The target is a co-chaperone protein HscB homolog from Acidithiobacillaceae, possibly one domain of the full protein: MEAGAALCPQCGALQPFDPSLSLFAILGLAEGFVIDPAALRSAALERLRAVHPDRFAQADGRTQRQSLEWTTRLNEAQAVLGDPLRRGDYLFSRHFGQSALGEEMGSLRDPEVLMRQMERREALEEAAAVRDQAALERLRAEAHAEEKQIEEQLAASFTAPEAGRIAPLLQEWQYLRKFLAEIDQYEERWDFA
The binder is a minibinder of 87 residues, and it starts as: MRVEVFISINGYSEELLDLIRKYVEENPEAKMSMNPKFYEADGIEVMFADIIVYMTRESAERFKRFLERLERRFGGKAFIYAEILED

The predicted pose of the binder on its target:
Amino acid sequence: MEAGAALCPQCGALQPFDPSLSLFAILGLAEGFVIDPAALRSAALERLRAVHPDRFAQADGRTQRQSLEWTTRLNEAQAVLGDPLRRGDYLFSRHFGQSALGEEMGSLRDPEVLMRQMERREALEEAAAVRDQAALERLRAEAHAEEKQIEEQLAASFTAPEAGRIAPLLQEWQYLRKFLAEIDQYEERWDFA
Amino acid sequence: MRVEVFISINGYSEELLDLIRKYVEENPEAKMSMNPKFYEADGIEVMFADIIVYMTRESAERFKRFLERLERRFGGKAFIYAEILED
Repeated sequence: MEAGAALCPQCGALQPFDPSLSLFAILGLAEGFVIDPAALRSAALERLRAVHPDRFAQADGRTQRQSLEWTTRLNEAQAVLGDPLRRGDYLFSRHFGQSALGEEMGSLRDPEVLMRQMERREALEEAAAVRDQAALERLRAEAHAEEKQIEEQLAASFTAPEAGRIAPLLQEWQYLRKFLAEIDQYEERWDFA
Repeated sequence: MRVEVFISINGYSEELLDLIRKYVEENPEAKMSMNPKFYEADGIEVMFADIIVYMTRESAERFKRFLERLERRFGGKAFIYAEILED
């Protein structure tokens, strides 16, 4: 059945959502860090169309509720798996029982990584102090290049998952995302100032 | 030559709808019909929006690129489908 677990293959009836399904199973995708973005989008659209609440407007209240629950879960699956950082942390939690990005795993401890982050912070503060937009664009480009390198390292690391290797990569990526958001905030303030 | 852009949004965000509205309002030749829908049962809430925008083909292509950027900005809180309907 192309609509996945949501529809009975014999009669087409909408089925209750199964909370034990992984996000990958909800979208009918193989579990893994590397996902074809087009395949993910196509799987999400197909399933969202199949469970759309308008299809069940004349059904009983239980069926209407089930269509909303499936819609919510499909949107969540697409949101998490569509973002490779969130996808990586989801996979990490499936392998190791907890998020790499929560307080329990601790913060970055590698001195070289910490030094790199301090240097980025200093460069951003220097560029912002004089409104050097060309420097901000260089910092943004460098951060995006590092995100790509981390994504490649995660793709390789998930072939033989080890928490000590993967968690620092996810944590560094989260820092880069925050750093990129700060660049956006400086540029936004300059446009309004 | 005018075309229709049909947009279906899965996921609720007043901010998202406001940004689309403002984008279209900056194009004085464009006309928009926006139909947000809200569904609720037993504490589960889902929002959809159907939007039709009439504009030139050139503007429609730019609008689709804007919608793609907007979807990325909302980080999966909304899923935006957009299609330029040929006449």

Where do these two chains meet? HscB proteins help deliver iron-sulfur clusters, but what matters here is a patch of the target's helices and one nearby loop. The patch offers nonpolar side chains, L45, L48, P53 and L68, set among charged and polar ones: R41, H52, D54, R65, E69, T71 and Q78. Every pose, contact and ranking described here is the output of a structure prediction model, and no assay has tested any of it.

How does the starting binder sit on that patch? Mostly with its strands. On strand 2, K37 forms a salt bridge with the target's D54, Y39 packs against P53, D54 and L68 and hydrogen-bonds to D54, and A41 rests on R65. D42, in the loop that follows, pairs with R65. On strand 3, I44 covers R65, L68 and E69, V46 covers L68 and T71, and F48 covers H52, P53 and T71. From helix 2, E71 forms a salt bridge with R41. On strand 4, F79 lies over R41, L45, L48 and Q78, the backbone of I80 hydrogen-bonds to R41, and Y81 packs on L45. This design is the first baseline.

What happens if two polar residues on the strands are exchanged, N10->T + S33->E? N10, on strand 1, makes only slight contact with the target's L48 and N75, and S33, on strand 2, has no steady contact at all. The pair ranks higher, so both changes are carried forward into the baseline. T10 now makes a backbone hydrogen bond to the target's N75, while E33 still touches nothing steadily. The new bond may be part of the gain, though the two changes are not separated.

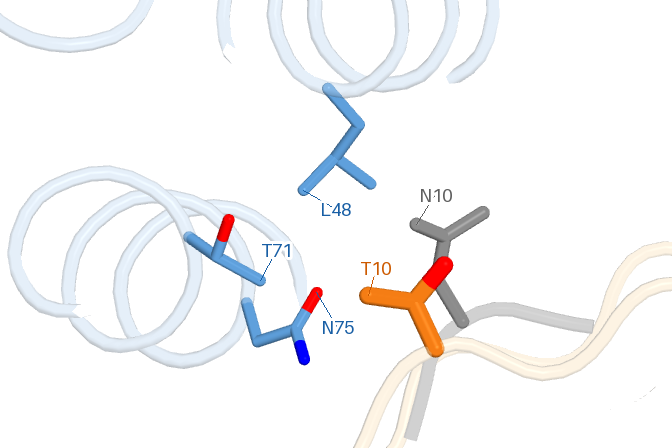
N10->T in close-up, with the old side chain gray, the new one orange and the target's L48, T71 and N75 blue. Each close-up shows one of several predicted models, with close polar atoms joined by dashes; the text follows the consensus of the predictions, so the two can differ.

Would more aromatic surface help, with A41->W + F79->W? A41 sits on strand 2 against the target's Q64 and R65. F79 sits on strand 4 over R41, L45, L48 and Q78. By the model, this version is far less likely to bind, and the baseline stays. The prediction no longer settles on a trustworthy pose, so no new contacts can be read. Tryptophan is much larger than alanine and larger than phenylalanine, and sheer bulk may be the trouble.

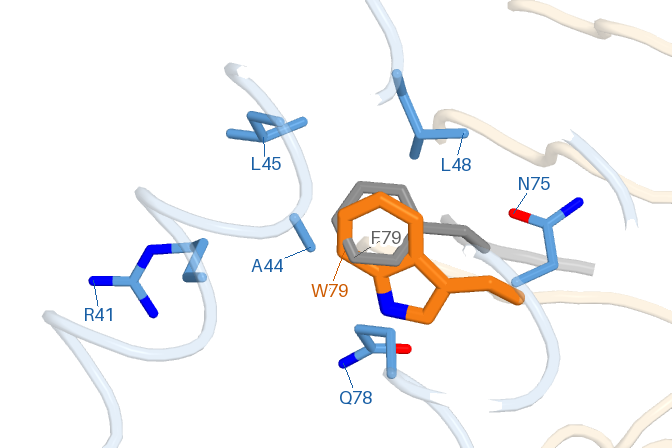
F79->W in close-up, with the target's R41, A44, L45, L48, N75 and Q78.

Does strand 3 need its aromatic ring? Consider F48->L + A78->Q. F48 packs on the target's H52, P53 and T71, and A78, on strand 4, only grazes N75. The outcome is level with the baseline, which is kept. L48 still covers P53 and T71 but loses H52, and Q78 finds no steady partner. The whole pose shifts a little: T10 packs on T72 and its side chain now bonds to N75, while D42 trades its salt bridge with R65 for a backbone hydrogen bond. Leucine is nonpolar too, which may be why so little is lost.

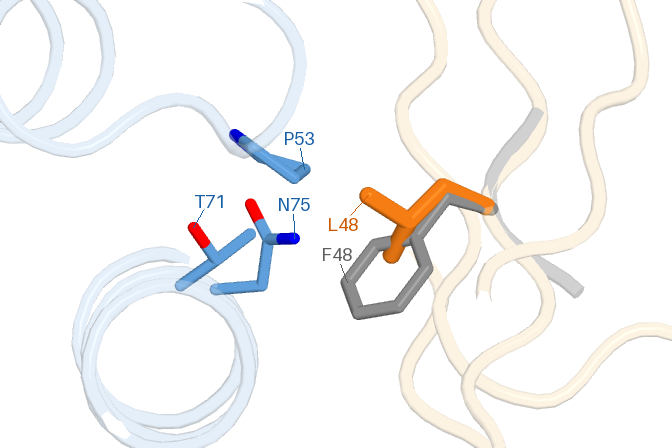
F48->L in close-up, the old binder laid onto the new pose, with the target's P53, T71 and N75.

What about the edges of the contact area, with E40->Y + G76->S? E40, on strand 2, lightly touches the target's L68. G76, in the loop before strand 4, lies lightly against N75, E76, A79 and R86. The pair comes out behind in the prediction, and the baseline stands. Y40 touches L68 no more firmly than E40 did, and S76 keeps only a light contact with A79. Serine's extra bulk may disturb a close approach that glycine allows, but neither change is tested alone.

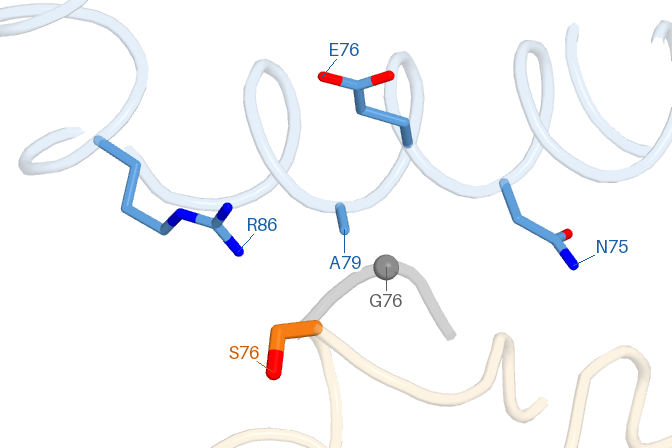
G76->S in close-up, with the target's N75, E76, A79 and R86.

Can charge be rearranged at the end of the site, with K37->E + F48->K? K37 is near the target's D54, in a salt bridge in the starting design and in lighter contact in this baseline. F48 packs on H52, P53 and T71. The double change ranks far lower, and is dropped. No reliable pose emerges. An acid at 37 would face the acid D54, and that repulsion is a likely contributor, alongside whatever the loss of F48 costs.

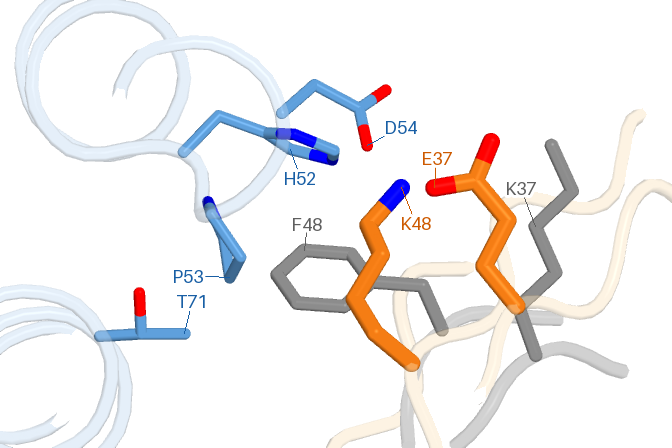
F48->K and K37->E in close-up, with the target's H52, P53, D54 and T71.

Could a polar side chain serve in the middle of strand 3, with I44->N + G76->L? I44 packs on the target's R65, L68 and E69, and G76 has its light contacts with N75, E76, A79 and R86. The model expects this to hurt badly, so the baseline is unchanged. Again the pose cannot be trusted. Asparagine is a poor match for nonpolar L68, which may matter here, but the leucine at 76 could be equally to blame.

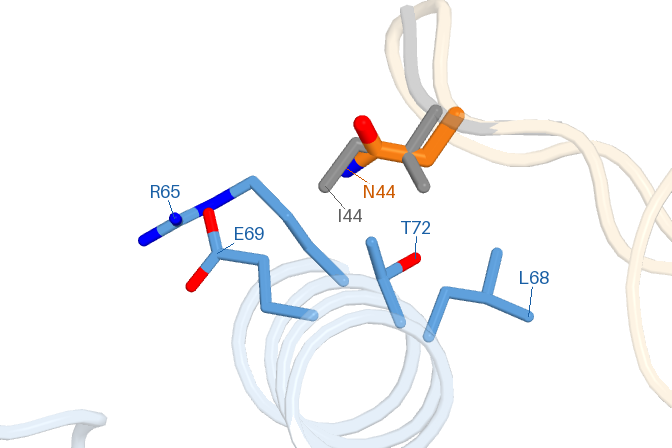
I44->N in close-up, with the target's R65, L68, E69 and T72.

Suppose the strand 3 side chains stay nonpolar and only their shapes change: V46->L + F48->I? V46 covers the target's L68 and T71, while F48 covers H52, P53 and T71. This version ranks lower than the baseline and is not kept. L46 holds both of V46's contacts, but I48 keeps only P53. The pose also moves: E71 loses its salt bridge with R41, and F79 leaves R41 for N75 and A79. Isoleucine is smaller than phenylalanine and probably covers less of the target at 48.

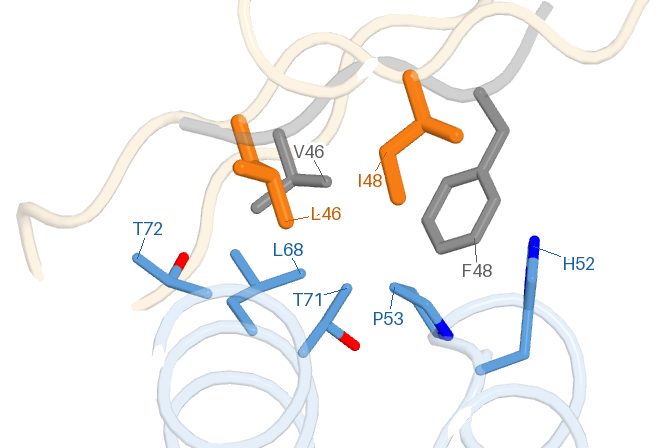
V46->L and F48->I in close-up, with the target's H52, P53, L68, T71 and T72.

Is there anything to gain by trimming, with E26->S + A41->G? E26, on helix 1, packs on the target's F192, away from the main patch. A41 packs on Q64 and R65. The trimmed design is less likely to bind, by the model, and the baseline holds. S26 has no steady contact, G41 only skims R65 and L68, and I44 loses its packing on R65. Both replacements are smaller, and the lost contact area is a plausible cause.

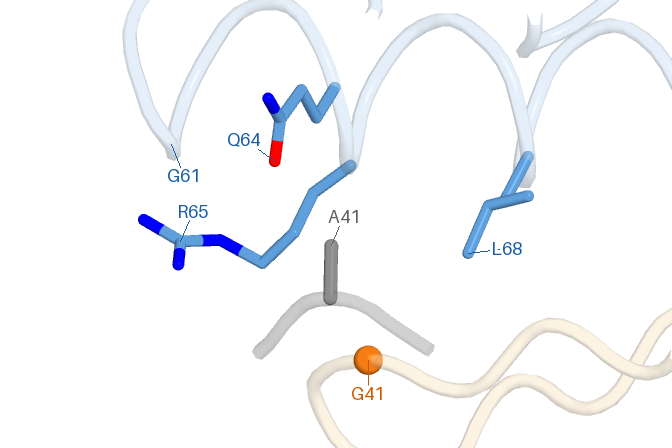
A41->G in close-up, with the target's G61, Q64, R65 and L68.

Then does filling out the same face work better, with A41->L + V46->Y? A41 lies against the target's Q64 and R65, and V46 against L68 and T71. The answer is a steep drop in the ranking, and neither change is carried forward. The model offers no pose worth reading. Both side chains are larger than the ones they replace, so crowding is a reasonable suspicion, though which one crowds is unknown.

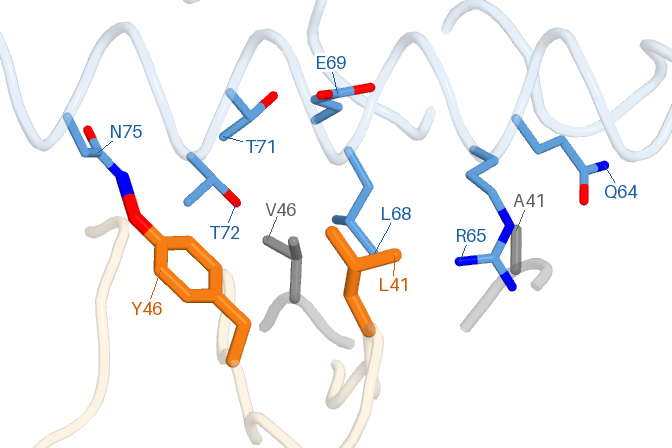
V46->Y and A41->L in close-up, with the target's Q64, R65, L68, E69, T71, T72 and N75.

Can residues that do not touch the target matter, with Y12->G + I52->T? Y12 is in a loop and I52 is on strand 3, and neither has a steady target contact. The pair comes out far ahead in the prediction, and both changes join the baseline. G12 and T52 also touch nothing steadily. Elsewhere Y39 gains packing on the target's H52, and V46 loses T71. Such a small exchange does not explain so large a gain, and the contacts leave the reason open.

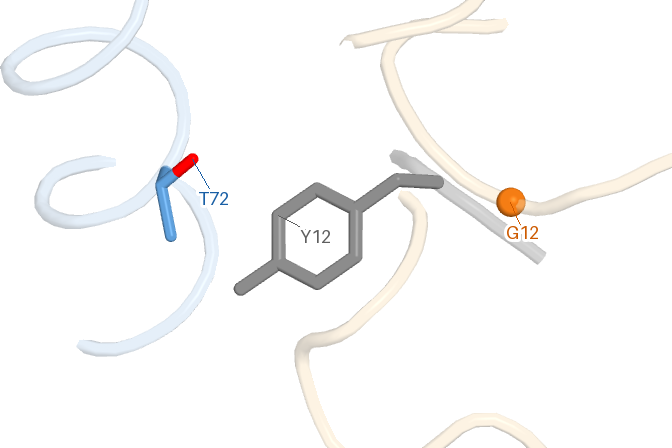
Y12->G in close-up, with the target's T72.

On this new baseline, how does A41->L + F48->Y fare? A41 still packs on the target's Q64 and R65, and F48 now packs on H52 and P53. The design ranks far lower, and the baseline remains. No dependable pose is predicted, so there are no contacts to compare. Tyrosine keeps the ring but adds a polar hydroxyl, which may suit this spot poorly; leucine at 41 is just as open to suspicion.

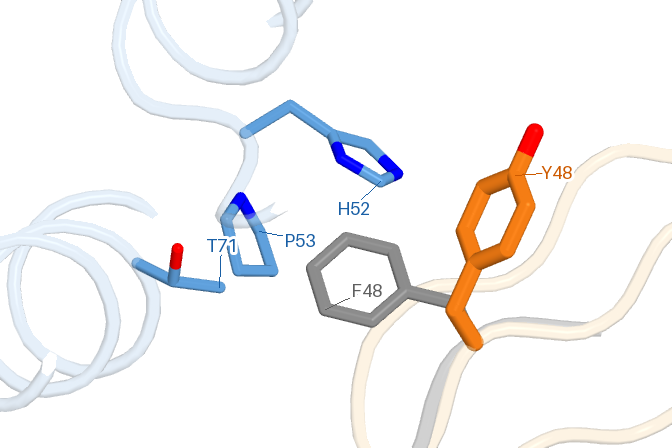
F48->Y in close-up, the variant laid onto the earlier design's pose, with the target's H52, P53 and T71.

Is leucine enough on strand 4, and is the charge on helix 2 needed? The trial is E71->Q + F79->L. E71 holds a salt bridge with the target's R41, and F79 packs on R41, A44, L45, L48 and Q78. Together the changes are expected to hurt a great deal, and they are set aside. Q71 has no steady contact and L79 reaches only Q78. I80 loses its backbone bond to R41, and Y81 lets go of L45. New contacts form farther off, E26 with F192 and R69 with D184 and E187, without making up the difference. Neutral glutamine cannot form a salt bridge, which probably accounts for some of the loss.

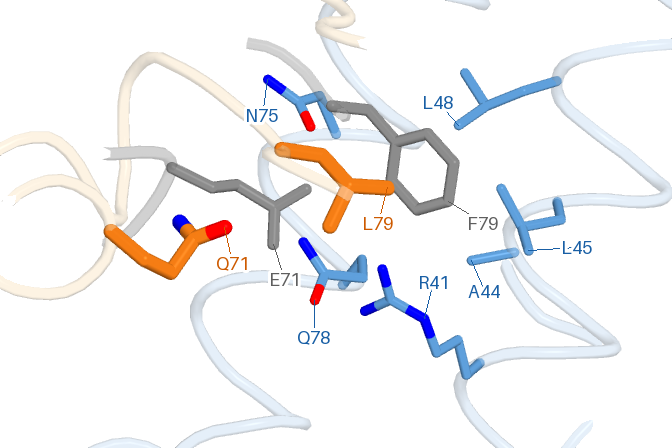
F79->L and E71->Q in close-up, with the target's R41, A44, L45, L48, N75 and Q78.

What if both phenylalanines give way to small polar residues, F48->S + F79->N? F48 packs on the target's H52 and P53, and F79 on R41, A44, L45, L48 and Q78. By the model, the result is much less likely to bind, and the baseline stays. S48 just brushes H52. N79 packs on L48 and gains a hydrogen bond to Q78, but gives up its other partners, and Y39 loses H52. One hydrogen bond seems a poor exchange for so much nonpolar contact.

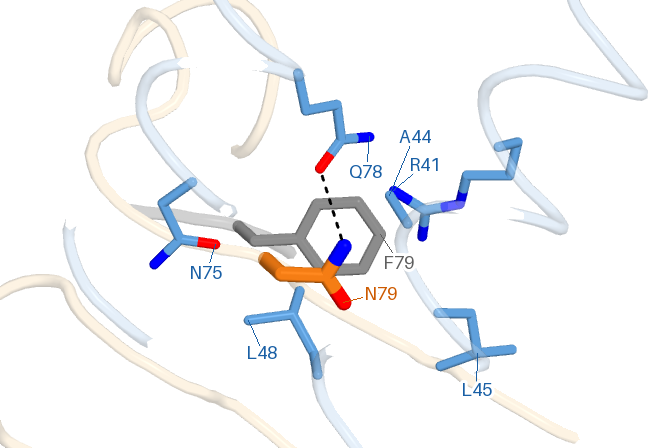
F79->N in close-up, with the target's R41, A44, L45, L48, N75 and Q78.

Do gentler substitutions pass, with T10->Q + I44->V? T10 makes its backbone hydrogen bond to the target's N75, and I44 packs on R65, L68 and E69. The pair falls behind the baseline and is not adopted. Q10 keeps the backbone bond and adds packing on L48. V44 keeps R65 and L68 but loses E69, and Y39 loses H52. Valine is one carbon shorter than isoleucine, so a little lost coverage may be what counts.

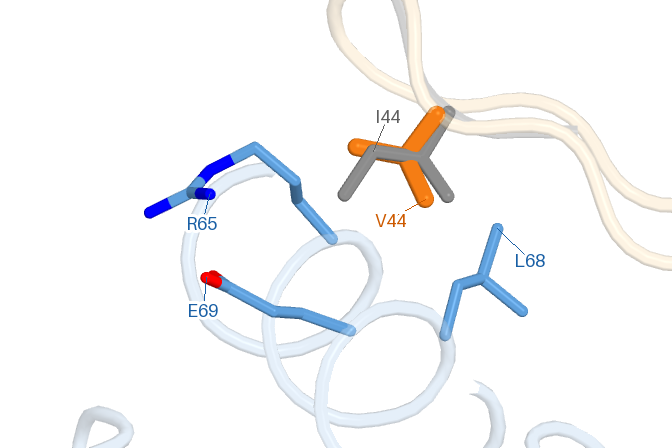
I44->V in close-up, with the target's R65, L68 and E69.

Might a smaller, more polar ring do the work on strand 4, with A41->Q + F79->H? A41 packs on the target's Q64 and R65, and F79 on R41, A44, L45, L48 and Q78. This trial lands far below the baseline, which is retained. Q41 does well locally, adding G61 to its two partners. H79, however, reaches only E76 as the pose shifts. T10 packs on N75, but Y39 loses H52, E71 loses its salt bridge with R41, and I80 loses its backbone bond to R41. Histidine is more polar than phenylalanine, and probably a weaker match for the leucines.

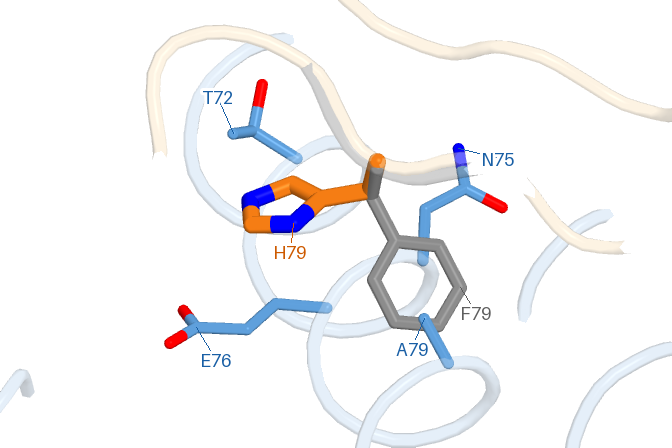
F79->H in close-up, the old binder laid onto the new pose, with the target's T72, N75, E76 and A79.

Can strand 1 contribute more, with S8->L + I9->V? Neither S8 nor I9 has a steady contact with the target. The pair ranks higher, and both changes enter the baseline. L8 now packs on the target's L48, T71 and N75, while V9 still touches nothing steadily. Nearby, F6 begins to pack on L45, L48 and R49. There are costs: T10 loses its backbone bond to N75, A41 loses Q64, and V46 loses L68. Leucine gives L48 a nonpolar partner that serine could not, a likely source of the gain.

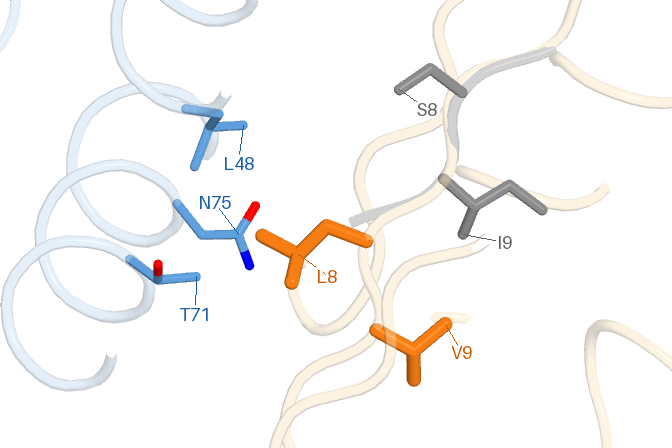
S8->L and I9->V in close-up, the old binder laid onto the new pose, with the target's L48, T71 and N75.

And what do two aromatic residues contribute together, if Y39->T + F79->S removes both? Y39 packs on the target's H52, P53 and L68 and hydrogen-bonds to D54, and F79 packs on R41, A44, L45, L48 and Q78. The design comes out far behind in the prediction, so the baseline stands. The model commits to no pose. Threonine and serine are much smaller and have no ring, so a large loss of nonpolar contact is the likely reason.

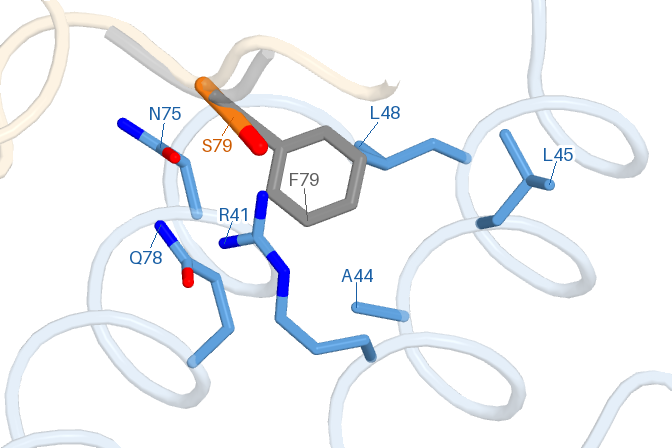
F79->S in close-up, the variant laid onto the earlier design's pose, with the target's R41, A44, L45, L48, N75 and Q78.

Which design, then, is the best of all? It is the one carrying S8->L, I9->V, N10->T, Y12->G, S33->E and I52->T, and it ranks far higher than the start: MRVEVFILVTGGSEELLDLIRKYVEENPEAKMEMNPKFYEADGIEVMFADITVYMTRESAERFKRFLERLERRFGGKAFIYAEILED

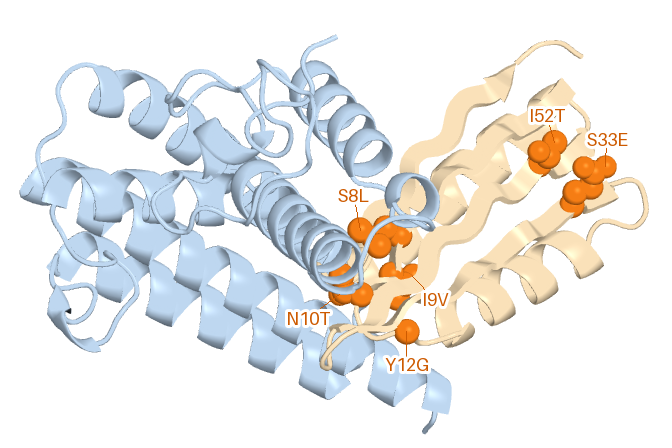
The whole final complex, with the target pale blue, the binder pale orange and the side chains that differ from the start shown as orange spheres.

So what does this target want from a binder? The predictions favor a phenylalanine at 79, lying over the target's R41, A44, L45, L48 and Q78. Tryptophan, leucine, asparagine, histidine and serine all do far worse there, though each is tested with a partner change. Position 48 wants a nonpolar side chain against H52, P53 and T71. Phenylalanine is the safe choice, leucine comes out level, isoleucine does worse, and lysine, serine and tyrosine sit in designs that fall far behind.

At 44, isoleucine is favored over valine or asparagine for covering L68 and E69. Position 41 is best left as alanine, small and close to R65: glycine, leucine, glutamine and tryptophan all appear in designs that rank lower. Tyrosine at 39 serves H52, P53, L68 and D54 together. On strand 1, a leucine at 8 beside F6 extends the nonpolar cover over L45 and L48.

Charges should answer the target's own: a base at 37 for D54, an acid at 42 for R65, and an acid at 71 for R41. What the predictions advise against is bulk at 41, polar side chains at 48 and 79, and an acid facing D54. Glycine at 76 is also worth keeping, since both designs that replace it rank lower. Most of these lessons rest on paired changes, so the blame within a pair remains uncertain. And the large gain from Y12->G + I52->T, away from any steady contact, is a reminder that the interface alone does not explain every ranking.